A tyrosine set between two glycines in a loop marked one edge of the site on this target, a DUF4367 domain-containing protein from Gammaproteobacteria. The rest was largely hydrophobic strand surface bordered by acidic residues.

Target sequence: MDRNGIKSQYEISKPGYGDGYNVSLKLADDSLLVGFISNKEDAAIRIEQIREFGNAESNYHIYEMEEEESFYFMLSMNGSMSRDNILASSDMFDSRSELESIIKNVVRESQTTRIIDSTEI

Starting minibinder, 79 residues: SKKLKKMVRTLLPAAIFFVARLPDEDELTEEESKEIIRNAMERAESVLGPGISRADLNYIAKEAVIAGFKEFKKIKKQQ

Computed backbone of the complex, before any changes:
Amino acid sequence: MDRNGIKSQYEISKPGYGDGYNVSLKLADDSLLVGFISNKEDAAIRIEQIREFGNAESNYHIYEMEEEESFYFMLSMNGSMSRDNILASSDMFDSRSELESIIKNVVRESQTTRIIDSTEI
Amino acid sequence: SKKLKKMVRTLLPAAIFFVARLPDEDELTEEESKEIIRNAMERAESVLGPGISRADLNYIAKEAVIAGFKEFKKIKKQQ
Repeated sequence: MDRNGIKSQYEISKPGYGDGYNVSLKLADDSLLVGFISNKEDAAIRIEQIREFGNAESNYHIYEMEEEESFYFMLSMNGSMSRDNILASSDMFDSRSELESIIKNVVRESQTTRIIDSTEI
Repeated sequence: SKKLKKMVRTLLPAAIFFVARLPDEDELTEEESKEIIRNAMERAESVLGPGISRADLNYIAKEAVIAGFKEFKKIKKQQ
């Protein structure tokens, strides 16, 4: 069924194994932010952090993984990469310019207030 | 094998993020390392789906974690 896909939303889902939760930001065609969170209260906190810091391109850091000839980004709270500041990461992309375009979309779409919790049975 | 290498490759972004929130590799006790691998196997299965033997899952989780620590150490040096 071709329904209007949700353009952007945070999703909380149950992994096939384990007790935690997967949290992601889903864009129209992509799932760009990946996190595994131990409980739903922390998932909500992480989503708010991503909203707070994800609105500035300067918080997105692009890295090349040279052996894969690909690029990814990490979102941090203050533009530096320390253990406690890292909020999310992207998938791998073959082009730096494509990734830069995706960052612009994520800056905008991270502000969505939609949260879908697919763990409700 | 080629199939297992693809699975590890698929896990790389998630593994980097996972290890980013862990103690440095050289600060881990043997027991902490075992628990980290157990958690990584759960996350790998969550990403890759069911149907992977436990031995294969253990292998790909270990390889992904090793690659994640290596990449994250590189990222920290670039700051």

Binder helix 1 lay across target V34, M74, I86 and M92. Helix 2 reached target F36 and the loop tyrosine, Y17, while helix 3 covered target Y63, M65, Y72 and M81. All structures and binding effects here were computed, and experiments might show otherwise. Each round modified the template, the best design up to that point.

Round 1 combined P23D, at a loop proline that grazed target R83, with R43I, at a helix 2 arginine resting on target F36. Computed binding held level, and neither substitution was kept. D23 stayed peripheral and I43 still met F36, suggesting that a nonpolar side chain could supply that packing.

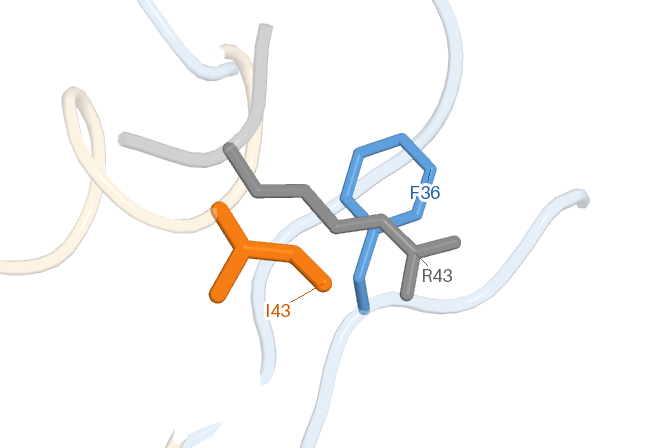
R43I is shown beside target F36, with the old side chain gray, the new one orange and the target blue. In every panel, a dashed line is a polar contact in that particular model; the description keeps to bonds found in a majority of the models.

Round 2 made M41R in helix 2, where the methionine had no consistent target partner. Computed binding was essentially unchanged, so the template stood. The arginine found no partner either, which probably explained the indifference.

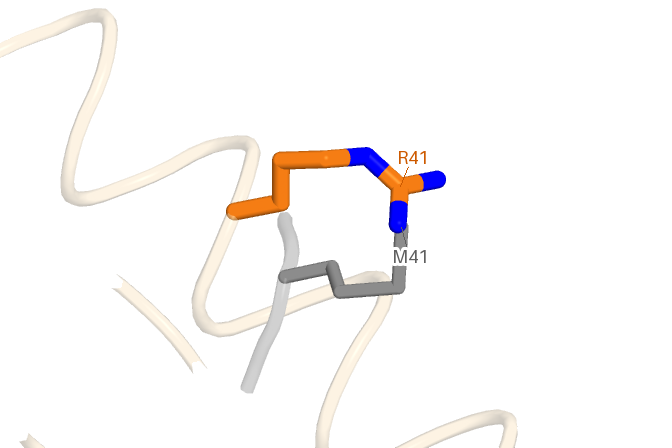
M41R is shown with no target residue near enough to draw.

In round 3, P13N replaced a helix 1 proline that lay against target D91 and M92 and hydrogen-bonded through its backbone to S89. Computed binding went up, and this became the template. N13 hydrogen-bonded to target S89 and the S90 backbone while still touching M92. Binder K5 gained a salt bridge to target D94, and binder R9 moved from target E68 to M92. The benefit may have come from this wider resettling as much as from the amide itself.

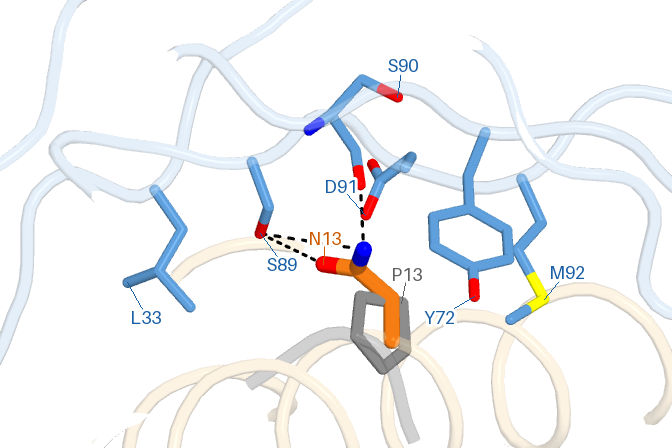
P13N is shown among target L33, Y72 and S89 through M92.

Round 4 tested R43K. In the new template, the arginine leaned on target L33 and hydrogen-bonded to both the side chain and backbone of S31. Computed binding fell sharply, and the substitution was dropped. The variant could not be placed reliably on the target. Lysine preserved the charge, so arginine's reach and branched hydrogen-bonding tip probably mattered here.

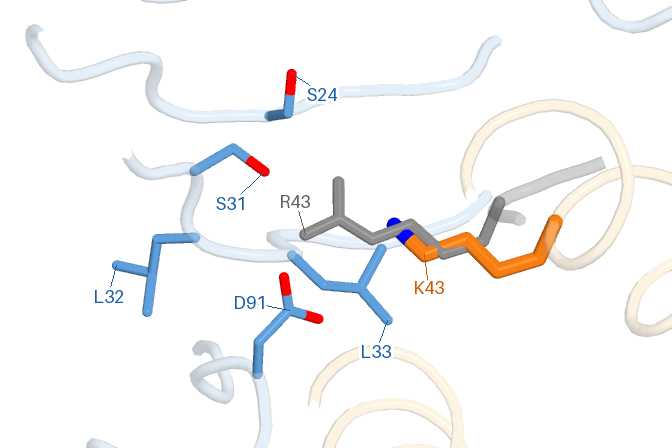
R43K is overlaid on the template's pose near target S31, L32 and L33.

Round 5 brought E71M to helix 3, where the glutamate lay against target M65 and Y72, hydrogen-bonded to that tyrosine and sat near the like-charged E67. The result was a steep drop in computed binding, and E71 stayed. No dependable bound structure emerged. Losing the carboxylate apparently cost more than any relief of repulsion returned.

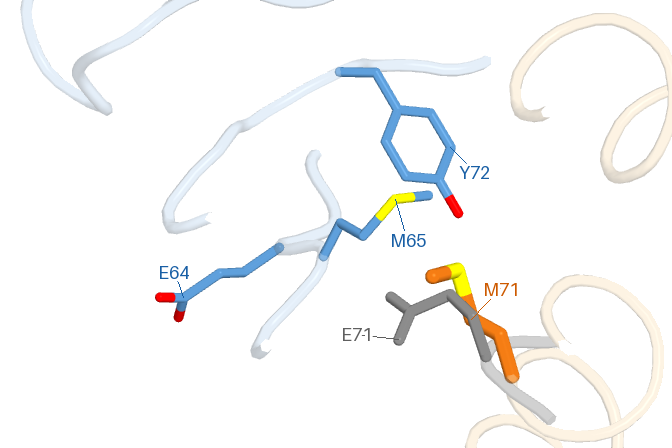
E71M is shown with target E64, M65 and Y72.

Round 6 paired F17R with A20V in helix 1. The phenylalanine nestled among target L33, V34, G35, I86, A88 and S89, while the alanine skimmed S82, R83 and I86. Computed binding went far down, and both were discarded. The binder's position became uncertain. Forcing a charge into a largely nonpolar patch was the likelier cause, though crowding by valine could not be excluded.

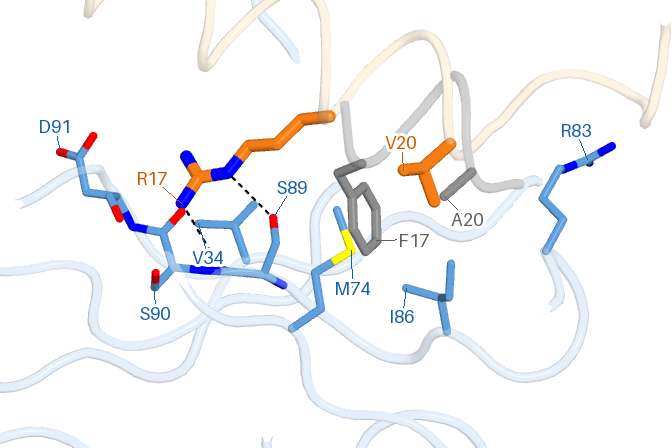
F17R and A20V are shown with target residues including V34, M74, R83 and I86.

Round 7 joined S53T, at a loop position with no lasting target contact, to I75L, at a helix 3 residue seated on target Y63 and M81. A large loss of computed binding ruled the pair out. The complex had no trustworthy arrangement. Leucine may have fitted worse than the beta-branched isoleucine, but neither change was tested alone.

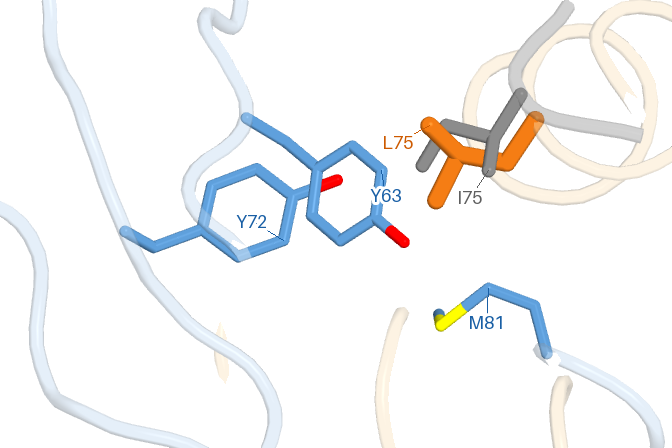
I75L is shown against target Y63, Y72 and M81.

E42V and R43Q came together in round 8. Binder E42, in helix 2, touched target P15 and hydrogen-bonded to the backbone of G16 and Y17, while binder R43 held target S31 and L33. Computed binding went down, leaving the template in place. V42 merely rested on target Y17, and Q43 had no regular partner. The hydrogen bonds lost at either position could have been responsible.

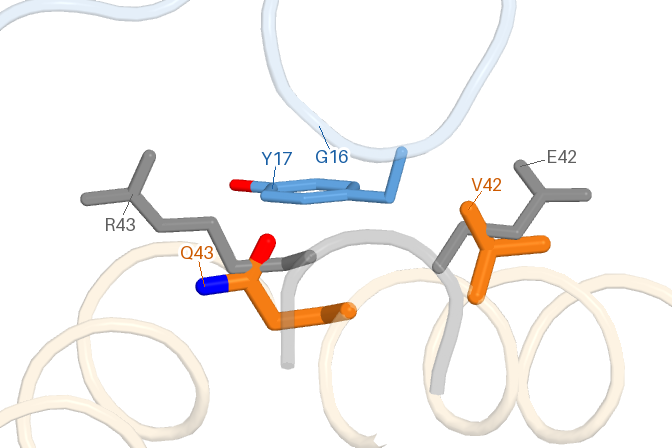
E42V and R43Q are shown near target G16 and Y17, with the old binder overlaid on the new pose.

Round 9 made Q79R at the binder's C-terminus, which lay against target S80. This lowered computed binding and was not retained. R79 made no stable contact, and farther away binder F17 and R43 both lost target L33, with R43 also losing a hydrogen bond to S31. A shift of the whole binder may have contributed.

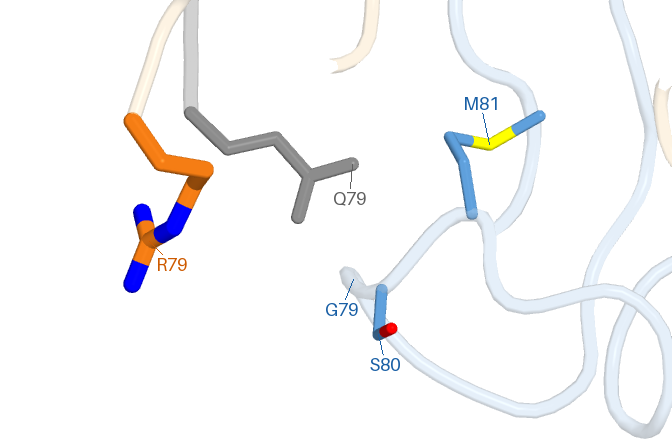
Q79R is shown beside target G79, S80 and M81.

Round 10 tried E71N, at the glutamate facing target M65 and Y72. Computed binding dropped heavily, and the glutamate was retained. Again there was no credible placement. With both a nonpolar and a shorter polar replacement disfavored, the position seemed to need glutamate's charge, perhaps together with its length.

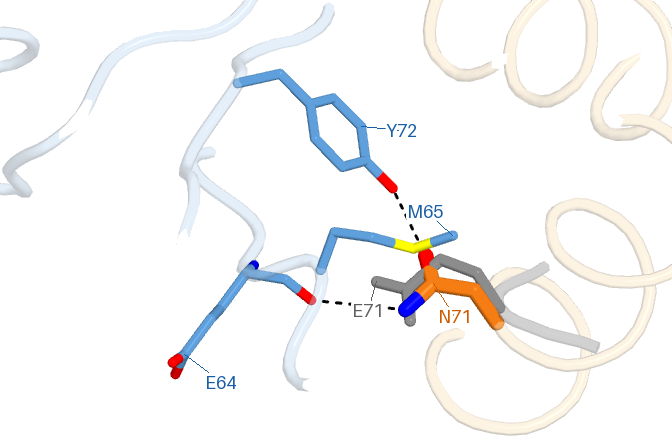
E71N is shown with target E64, M65 and Y72.

Round 11 applied R43I alone, replacing the arginine that engaged target S31 and L33. Computed binding declined, so R43 remained. The isoleucine made no lasting contact. This substitution had been tolerated alongside P23D in round 1, when position 43 faced target F36, so its cost probably depended on what the arginine was doing in each template.

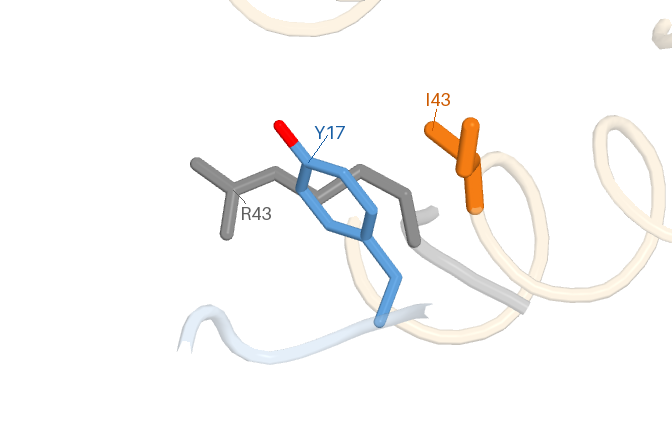
R43I is shown with target Y17, the old binder overlaid on the new pose.

In round 12, E42D shortened the side chain that met target P15 and the backbone of G16 and Y17. Computed binding rose, and D42 joined N13 in the template. The aspartate kept those contacts, packed against Y17 and added a hydrogen bond to the target G18 backbone. The shorter acid probably sat better against the loop's backbone amides. Binder M41 also reached target Y17, while binder E71 lost its hydrogen bond to target Y72, suggesting that this bond alone did not explain E71's importance.

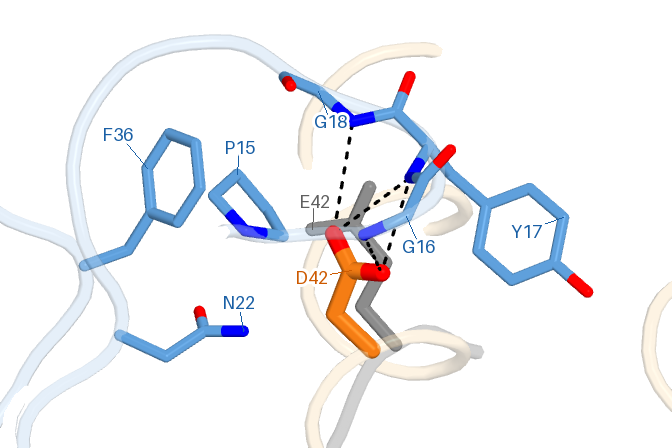
E42D is shown with target P15 through G18, N22 and F36.

Round 13 combined N13A and P23M. The asparagine hydrogen-bonded to target S89 and S90 and touched D91 and M92, while the proline only brushed R83. Up went computed binding, and both were carried forward. A13 kept the packing without the hydrogen bonds, which were evidently dispensable. M23 remained marginal, but neighboring binder D24 formed a salt bridge with target R83. Alanine's preference for helices or a freer loop could each have helped.

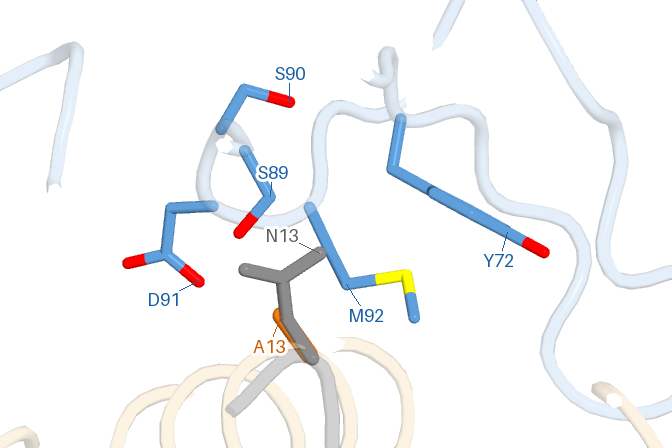
N13A is shown with target Y72 and S89 through M92.

Round 14 introduced N39L at a helix 2 residue lying on target F36. Computed binding hardly moved, and N39 stayed. Leucine met the same ring, so side chains of similar size seemed to serve regardless of polarity.

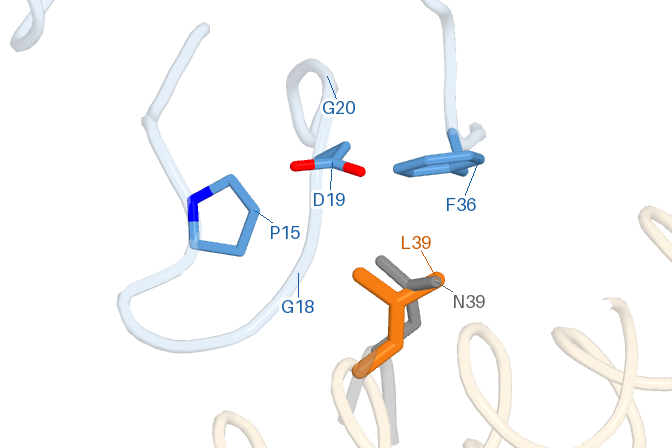
N39L is shown near target F36, P15 and G18 through G20.

Round 15 made A13P and L22I in helix 1, where the alanine touched target D91 and M92 and the leucine touched F36. With computed binding about the same, the template was left alone. P13 lay against target Y72 and M92, and the I22 backbone hydrogen-bonded to target R83. Proline was thus no obvious liability in this setting, although L22I might have masked a cost.

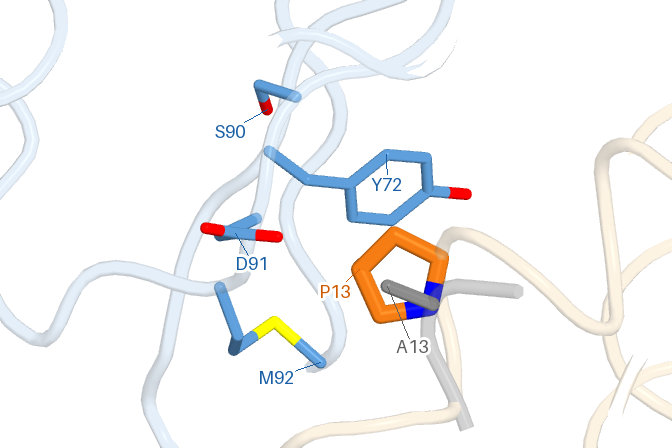
A13P is shown with target Y72, S90, D91 and M92.

Round 16 placed R54M and L57Y in helix 3, where the arginine rested on target Y17 and the leucine scarcely reached it. Computed binding went down, and the pair was set aside. Both new residues met Y17 much as before, so their own contacts did not explain the decline. Binder E45 did lose its hydrogen bond to that tyrosine, a possible indirect cause.

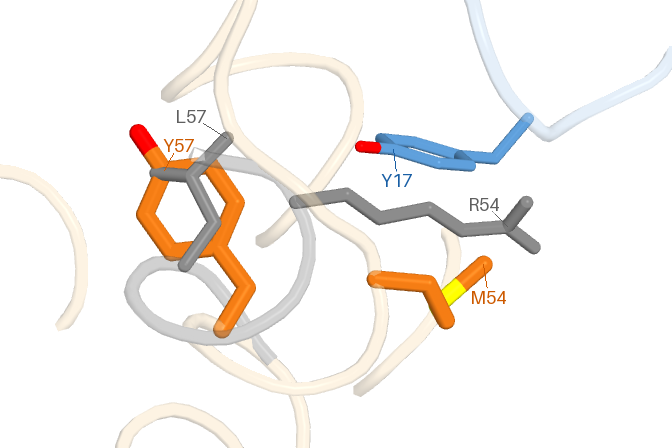
R54M and L57Y are shown around target Y17.

The best design was the round 13 template, which differed from the start by P13A, P23M and E42D. Its computed binding was far above the starting design's, and its interface was predicted with confidence.

Final sequence: SKKLKKMVRTLLAAAIFFVARLMDEDELTEEESKEIIRNAMDRAESVLGPGISRADLNYIAKEAVIAGFKEFKKIKKQQ

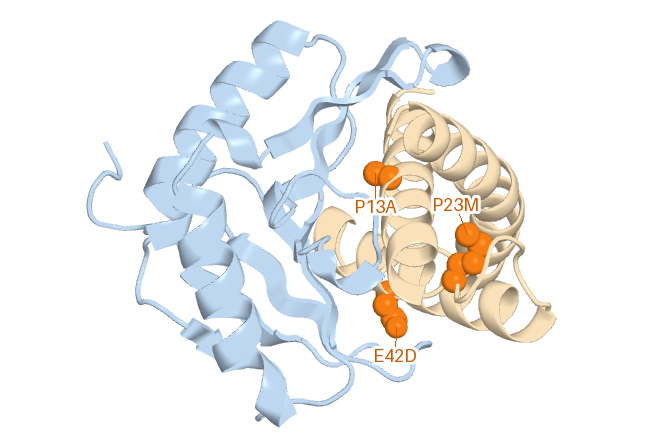
The final complex is shown with the target pale blue, the binder pale orange and side chains that differ from the start as orange spheres.

Overall, the predictions favored a short acid at binder position 42 to hydrogen-bond with the backbone of the target's G16 to G18 loop, with binder R38, M41, E45 and R54 gathered around target Y17. They also favored glutamate at binder position 71, against target M65 and Y72, and arginine at 43 in the improved templates tested. Paired substitutions supported, less directly, keeping the binder's aromatic F17 on the central hydrophobic patch and its I75 on target Y63 and M81. Binder position 13 accepted several compact residues, with alanine alongside M23 in the best design, and position 39 took either asparagine or leucine. The changes to avoid in the binder, by these predictions, were neutral replacements at 71, lysine, glutamine or isoleucine at 43, arginine at 79 and probably at 17, and R54M together with L57Y.